# A nanobody against a heavy-metal-associated domain

The surface this nanobody covers combines strands with a helical and looped stretch near the N-terminus, offering greasy patches, charged side chains and exposed backbone. It belongs to the target, a heavy-metal-associated domain-containing protein from Alkalihalobacillus. All structures and changes in binding described here come from computation, not experiment.

Target sequence: MGILIERMCGVEERCEMVEETTIAIKGMTSYQCHSTIRSALLDLAGVFAVEIYLDEEKGVITYDENKVSINELTSLIQRKGYDVE

Starting nanobody: EVQLVESGGGLVQPGGSLRLSCAASGYIPDHYIMGWYRQAPGKGREFVAAIIGDKLRFYADSVKGRFTISRDNSKNTVYLQMNSLRAEDTAVYYCAAWRVKYRTPDYWGQGTQVTVSS

Folding the sequences together gives this model.
């Protein structure tokens, strides 16, 4: 089921399929980690918003599930040198 | 708790423009939705516009092409630029905030009056 915003776009128009996911990210030891991971994720087509919580070792990502997969999100984080659980 | 404060309402002639602002009292994480609703006399609140991050924008059909939502990340502020205003745009405009996974806004501002009249 899509979110309320999708329905406010009108039923006759294509709306973004906006989903929110939380990914555990290990190895984030500095504010540079925050900037690096956030910027890389936001460069992906289909990623709308990213909040990195260093103290909680997680990232909350808002994305279009039709344009980018969770596997693509986690693979990018891993390529930057961080573990994903 | 986050508090939302709207400003920029007023009296304007048809065809005119106004810019509404919504300032949040604290940090709003990037994944929160910020948006605007409005309520005309004797009617329920209706959706106007929303923004997620600085990339995704939604508009009610009645305002598409005339209103633009934007945000200033450095000042924790969301804007609604209203152009080509019409009498039917007369309403109290409310700023609102919510998470993607919730269906309705959790936080509301106090509202700012917009009156479009000759």

Numbering runs sequentially along each chain, with no antibody scheme. Residues belong to the binder unless marked as the target's. Each mutant is made from and compared with the parent, the best design so far, which changes only when a mutant improves on it.

## Mutant 1

Q: Is it true that Tyr27→Phe/Pro29→Leu/Lys55→Arg/Val100→Asp would leave predicted binding unaffected?

A: No, it would drop sharply. In the parent, Tyr27 and Pro29 of CDR1 rest against target Glu51, Lys55 of CDR2 hydrogen-bonds to the backbone of target Leu42 and Val47, and Val100 of CDR3 touches target Val18 and Glu19. An aspartate beside that glutamate may be repelled, but the mutant cannot be placed reliably and no single cause is clear.

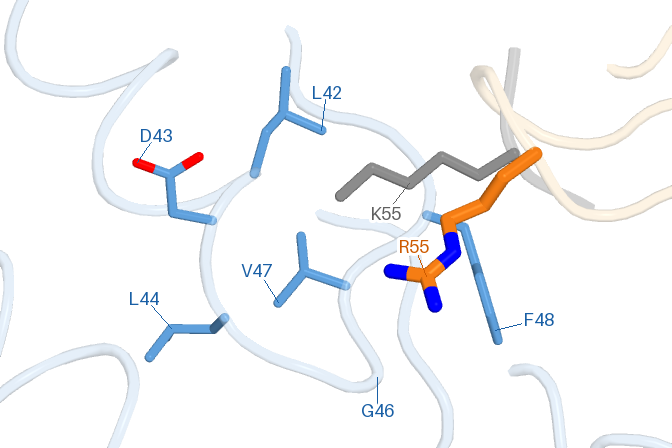
Lys55→Arg is overlaid on the parent's pose near target Leu42, Val47 and Phe48, with the old side chain gray, the new one orange and target residues blue. Here and below, any dashes link polar atoms that lie close in one sampled model; the text counts only contacts that most of the models share.

## Mutant 2

Q: Does the Tyr27→Leu/Phe58→Arg mutant gain or lose predicted affinity?

A: Neither; it is about unchanged. Leu27 gives up the hydrogen bond and packing with target Glu51. In CDR2, Phe58 lies against target Ile5 and Cys9, whereas Arg58 only grazes target Cys15 and Val18 in a shifted pose. Neither aromatic ring seems essential in this parent.

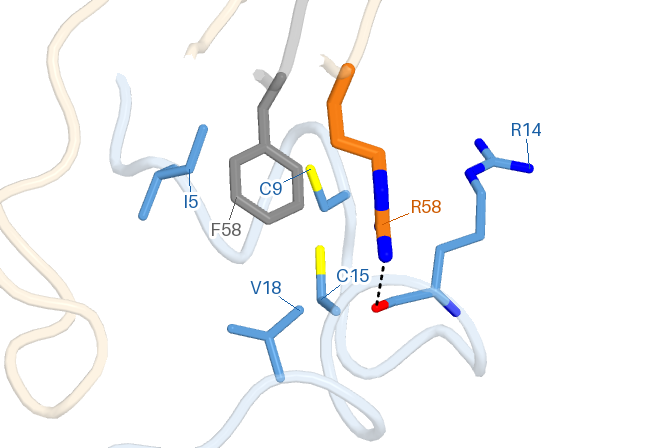
Phe58→Arg is shown with target Ile5, Cys9, Cys15 and Val18.

## Mutant 3

Q: Sort Tyr27→Val/Ile33→Gly/Leu56→Tyr/Lys101→Met by prediction: stronger binder, weaker binder, or no change.

A: Much weaker binder. The parent's Ile33 in CDR1 meets target Ile5, Leu56 in CDR2 meets target Glu16 and Phe48, and Lys101 in CDR3 just reaches target Glu20. Glycine removes a greasy side chain and tyrosine adds bulk, so either might disturb the fit, though no dependable pose confirms it.

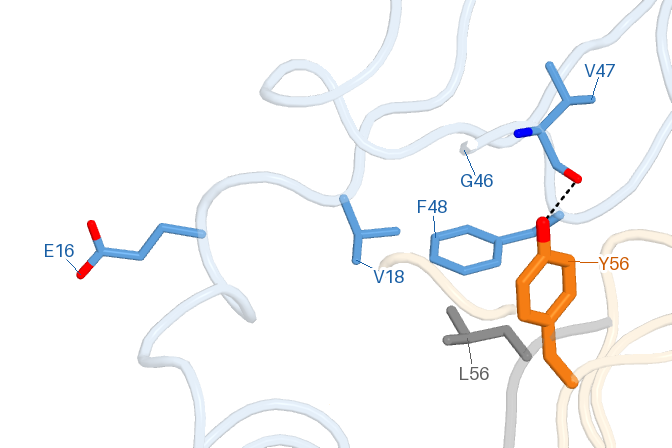
Leu56→Tyr is shown with target Glu16, Val18 and Phe48.

## Mutant 4

Q: Would Asp30→Tyr/Arg99→Lys/Arg103→Thr/Thr104→Ile leave predicted binding unaffected?

A: No, it would drop. Asp30 in CDR1 forms a salt bridge with target Arg38 and hydrogen bonds with target Val50 and Glu51. In CDR3, Arg99 pairs with target Glu20, Arg103 sits near the like charge of target Arg7, and Thr104 brushes target Leu4. Tyrosine may fit Asp30's polar site poorly, but the mutant's placement is uncertain.

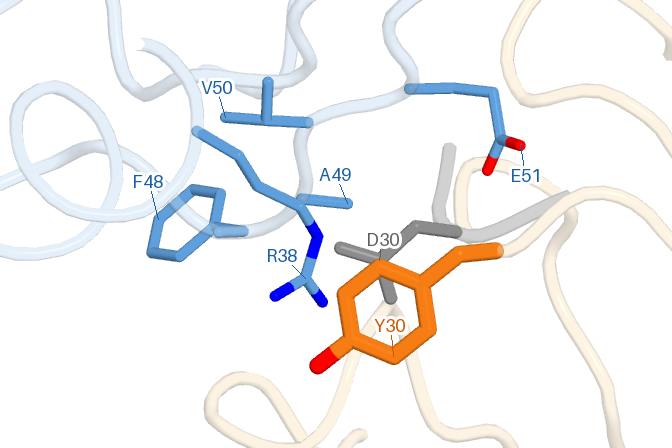
Asp30→Tyr is shown with target Arg38, Val50 and Glu51.

## Mutant 5

Q: Tell me whether Asp30→Phe/Tyr32→Asp/Lys55→Arg/Thr104→Leu is expected to gain or lose affinity.

A: It is expected to lose a great deal. Phenylalanine cannot make Asp30's side-chain hydrogen bond or salt bridge, and Lys55's backbone partners are again put at risk. Tyr32 in CDR1 and Thr104 have little or no target contact to lose. With no trustworthy pose, the blame stays shared.

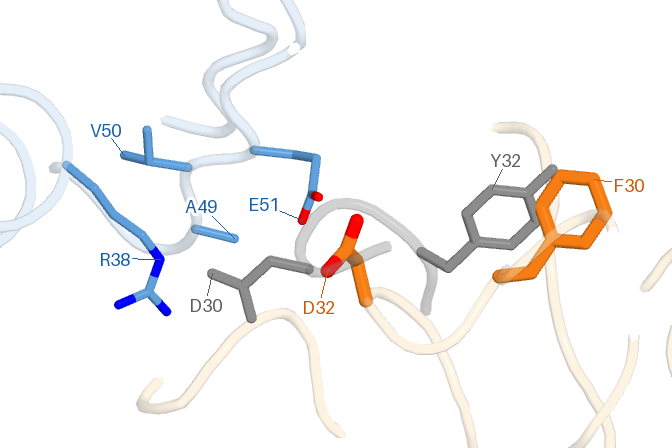
Asp30→Phe and Tyr32→Asp are overlaid on the parent's pose near target Arg38, Val50 and Glu51.

## Mutant 6

Q: Which predicted bin fits Val100→Trp/Tyr102→Ser: stronger binder, weaker binder, or no change?

A: Stronger binder, and the new parent. Where Val100 touches target Val18 and Glu19, Trp100 spreads across target Met8, Cys15, Val18 and Glu20 and hydrogen-bonds to that valine's backbone. The pose shifts, bringing CDR2's Arg57 and Phe58 to target Arg14. Position 102 in CDR3 makes no lasting contact either way, so the broad indole ring is the likelier cause, though it is not tested alone.

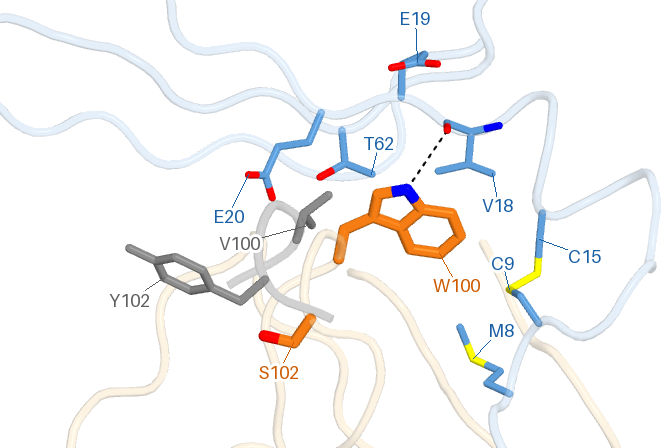
Val100→Trp and Tyr102→Ser are shown with target Met8, Cys15, Val18 and Glu20.

## Mutant 7

Q: Is it true that Asp30→Ser/Trp100→Val would leave modelled binding unaffected?

A: No, it would fall. Val100 keeps only target Val18 from the tryptophan's patch, and the pose moves, breaking the contacts with target Arg14. Ser30 loses the salt bridge to target Arg38 but still hydrogen-bonds to target Val50 and Glu51. The shrunken CDR3 contact is a plausible cause, although both changes could contribute.

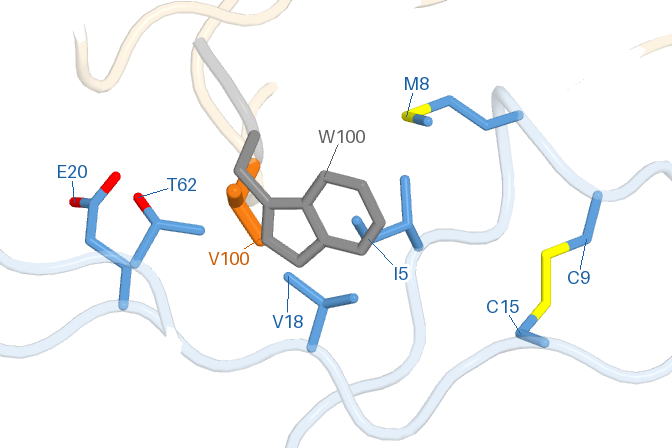
Trp100→Val is shown with target Met8, Cys15, Val18 and Glu20.

## Mutant 8

Q: Does Phe58→Glu/Trp100→Ile gain or lose computed affinity?

A: It loses affinity. Ile100 also reaches only target Val18. Glu58 trades the ring's contacts with target Met8, Arg14 and Cys15 for one with target Ile5, and Trp98 in CDR3 leaves target Met8 as the pose shifts. Being hydrophobic may not suffice at position 100; the patch seems to favor a large, flat side chain.

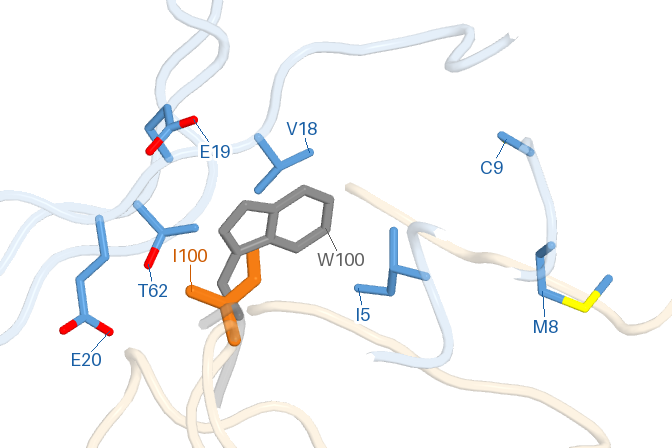
Trp100→Ile is shown with target Met8, Val18 and Glu20.

## Mutant 9

Q: Sort Arg57→Gln/Arg103→Asp into a predicted bin: stronger binder, weaker binder, or no change.

A: Stronger binder, so both substitutions carry forward. Asp103 replaces a like-charge encounter with a salt bridge to target Arg7, the most evident explanation. Gln57 keeps the hydrogen bond to target Arg14, which uses the binder's backbone. It also removes a positive charge near that arginine, so it may share the credit.

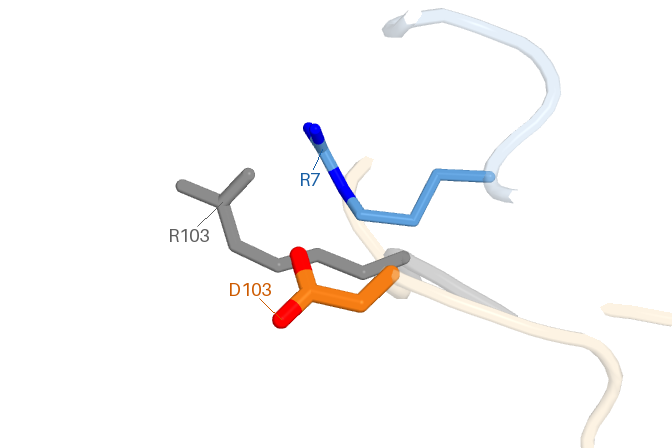
Arg103→Asp is shown with target Arg7.

## Mutant 10

Q: Would Ile33→Val/Asp54→Asn leave predicted binding unaffected?

A: Yes, essentially. By now Ile33 only skims target Met8, and the shorter valine loses that touch. Position 54 in CDR2 grazes target Phe48 as either residue. These conservative changes apparently have little to disturb, and the parent stays.

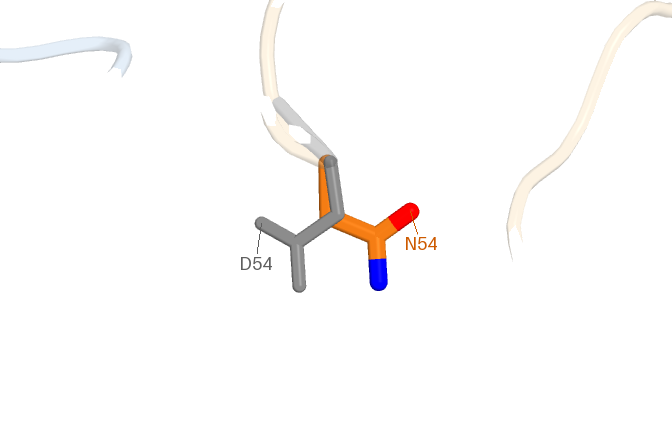
Asp54→Asn is shown, with no target residue near enough to draw.

## Mutant 11

Q: Tell me whether Tyr27→Arg/Pro29→Leu/Asp30→Arg/Thr104→Pro gains or loses predicted affinity.

A: It loses heavily, and has no reliable pose. Three of the replaced residues contact target Glu51, while Thr104 now rests on target Ile5. Arg30 would put a positive charge where aspartate pairs with target Arg38, and moving prolines could reshape both loops. Any of these might be responsible.

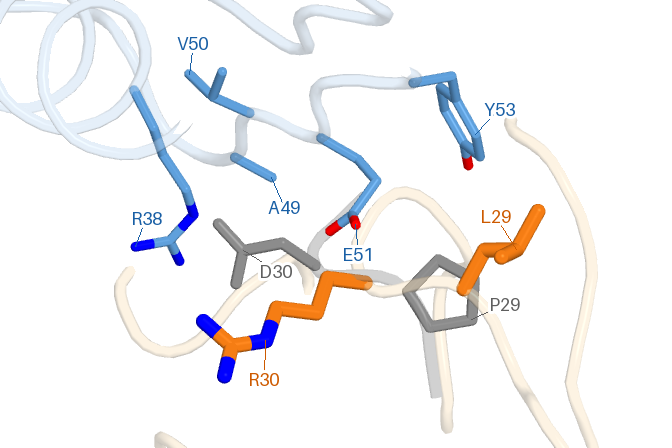
Asp30→Arg and Pro29→Leu are shown with target Arg38, Val50 and Glu51.

## Mutant 12

Q: Is Asp30→Ser/Tyr32→Trp/Ile33→Val/Asp54→Asn predicted to be a stronger binder, a weaker binder, or no different?

A: A stronger binder, and all four enter the parent. Ser30 gives up target Arg38, keeps the hydrogen bonds with target Val50 and Glu51, and adds another to that glutamate. Removing a negative charge beside it may also help. The other three make no stable target contact. Since Val33 and Asn54 are neutral together in mutant 10, Ser30 or Trp32 probably supplies the gain, which points to the lost tryptophan as mutant 7's problem.

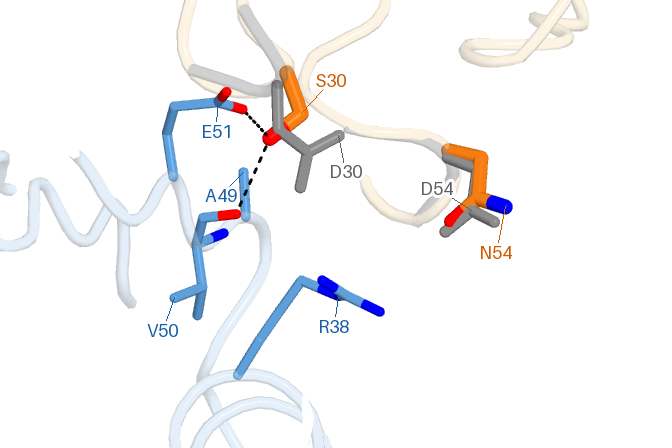
Asp30→Ser and Asp54→Asn are shown with target Arg38, Val50 and Glu51.

## Mutant 13

Q: Is it true that Ser30→Thr/Tyr59→His would leave computed binding unaffected?

A: Yes, it is about the same. Threonine keeps a hydroxyl and repeats serine's hydrogen bonds with target Val50 and Glu51, so its extra methyl seems tolerated. Position 59 in CDR2 stays in marginal contact with target Glu12.

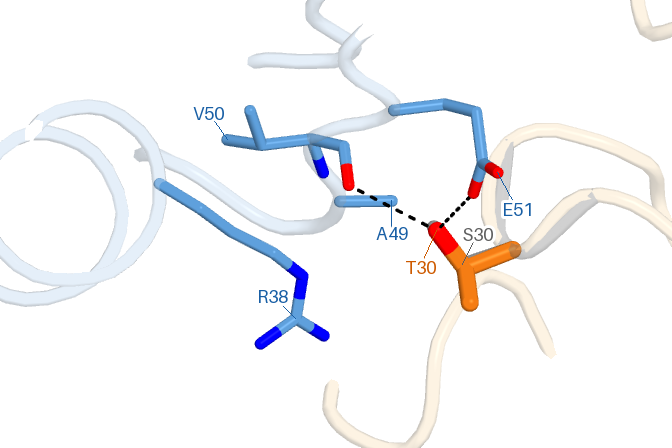
Ser30→Thr is shown with target Arg38, Val50 and Glu51.

## Mutant 14

Q: Does Leu56→Gly/Tyr59→Gly gain or lose modelled affinity?

A: It suffers a large loss. The parent's Leu56 nestles against target Met17 and Phe48, while Tyr59 hardly meets the target. Two glycines remove that hydrophobic contact and may loosen CDR2, though the mutant's position is too uncertain to tell.

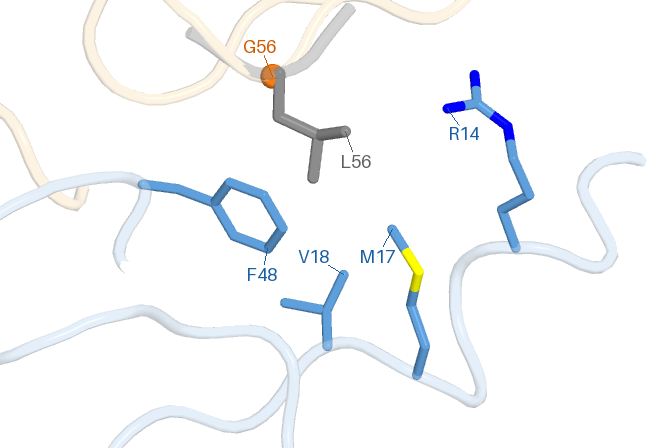
Leu56→Gly is overlaid on the parent's pose near target Met17 and Phe48.

## Mutant 15

Q: Sort Pro29→His/Phe58→Asp by prediction: stronger binder, weaker binder, or no change.

A: Much weaker binder, with no credible pose. Pro29 lies against target Glu51, and Phe58 covers target Met8, Glu12 and Arg14. A short acid would replace that packing poorly and could be repelled by target Glu12. Losing the proline's rigidity may matter too.

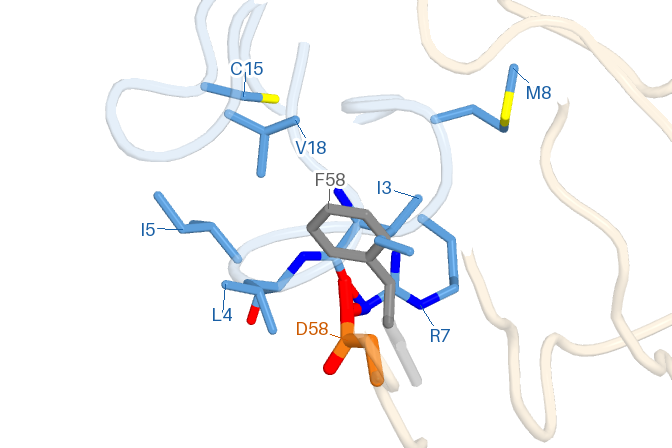
Phe58→Asp is shown with target Ile5, Arg7, Met8 and Cys15.

## Mutant 16

Q: Would Gly53→Lys/Gln57→Phe leave predicted binding unaffected?

A: No, it would fall steeply. Gly53 in CDR2 lightly touches target Phe48 and Ala49, where a lysine may lack room. Gln57 bonds to target Arg14 through its backbone, which phenylalanine could in principle also do. No dependable pose emerges, so crowding remains a guess.

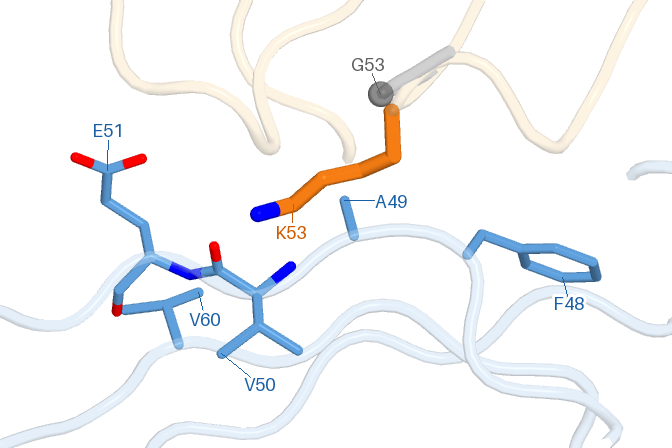
Gly53→Lys is overlaid on the parent's pose near target Phe48, Ala49 and Val50.

## Mutant 17

Q: Tell me whether Ser30→Tyr/Asp103→Gln is expected to gain or lose affinity.

A: A large loss is expected. Tyr30 keeps only the backbone hydrogen bond to target Glu51, losing both made by serine's hydroxyl. Gln103 still touches target Arg7, but a neutral hydrogen bond replaces the salt bridge. Both sites lose polar interactions, and their shares cannot be separated.

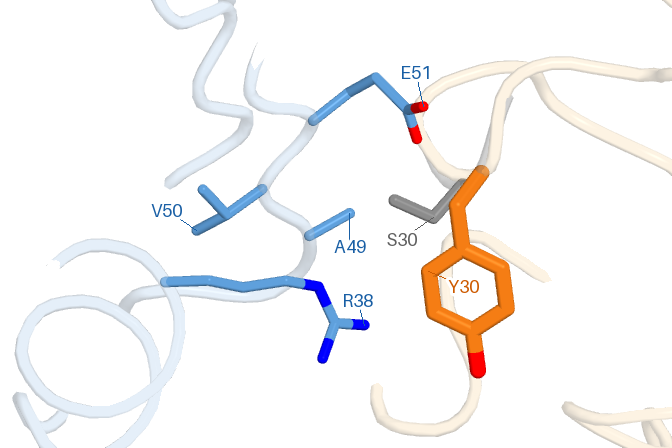
Ser30→Tyr is shown with target Arg38, Val50 and Glu51.

## Mutant 18

Q: Which predicted bin fits Ile52→Gln/Lys55→Val: stronger binder, weaker binder, or no change?

A: Much weaker binder. In CDR2, Ile52 sits against target Thr62, while Lys55 runs along target Phe48 and hydrogen-bonds to the backbone of target Leu42. Valine cannot make that bond, and glutamine turns a greasy contact polar. Both explanations are tentative, since the mutant cannot be placed with confidence.

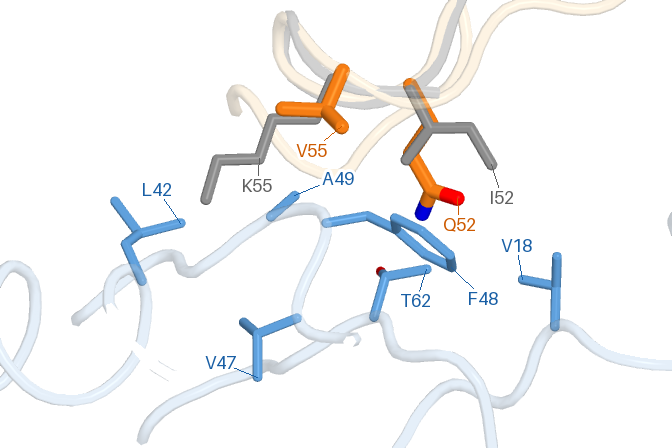
Lys55→Val and Ile52→Gln are overlaid on the parent's pose near target Leu42, Phe48 and Thr62.

## What the target wants

Mutant 12 is the best design overall, carrying Asp30→Ser/Tyr32→Trp/Ile33→Val/Asp54→Asn/Arg57→Gln/Val100→Trp/Tyr102→Ser/Arg103→Asp. It is predicted to bind far better than the starting nanobody, with moderate confidence in its interface.

Final sequence: EVQLVESGGGLVQPGGSLRLSCAASGYIPSHWVMGWYRQAPGKGREFVAAIIGNKLQFYADSVKGRFTISRDNSKNTVYLQMNSLRAEDTAVYYCAAWRWKSDTPDYWGQGTQVTVSS

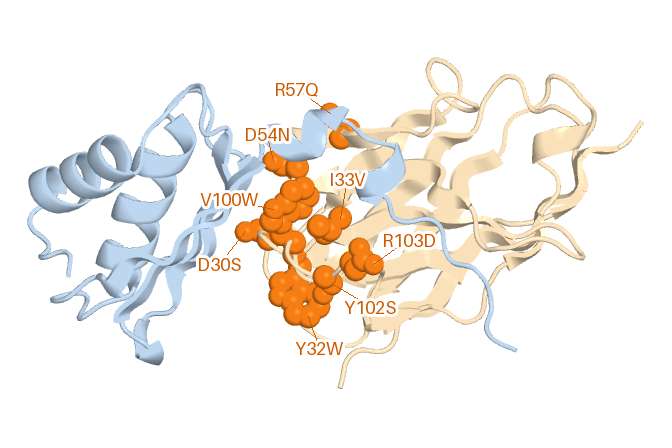
The final complex shows the target in pale blue and the binder in pale orange, with side chains that differ from the start as orange spheres.

In CDR3, the predictions favor tryptophan at 100, covering target Cys9, Cys15, Val18 and Glu20, and aspartate at 103, opposite target Arg7. In CDR1, they favor serine or threonine at 30 for hydrogen bonds with target Val50 and Glu51. In CDR2, they support keeping Ile52, Lys55, Leu56 and Phe58 against target Thr62, Phe48, Met17 and Met8. Framework residues Tyr37, Arg45, Phe47 and Trp108 also meet the target around its Ile5 and Glu6, but are untested.

The predictions disfavor mutants with aromatics or arginine at 30, smaller side chains at 100, acids at 58, or replacements for Pro29, Gly53, Lys55 and Leu56. Because every mutant combines substitutions, each of these preferences is an inference.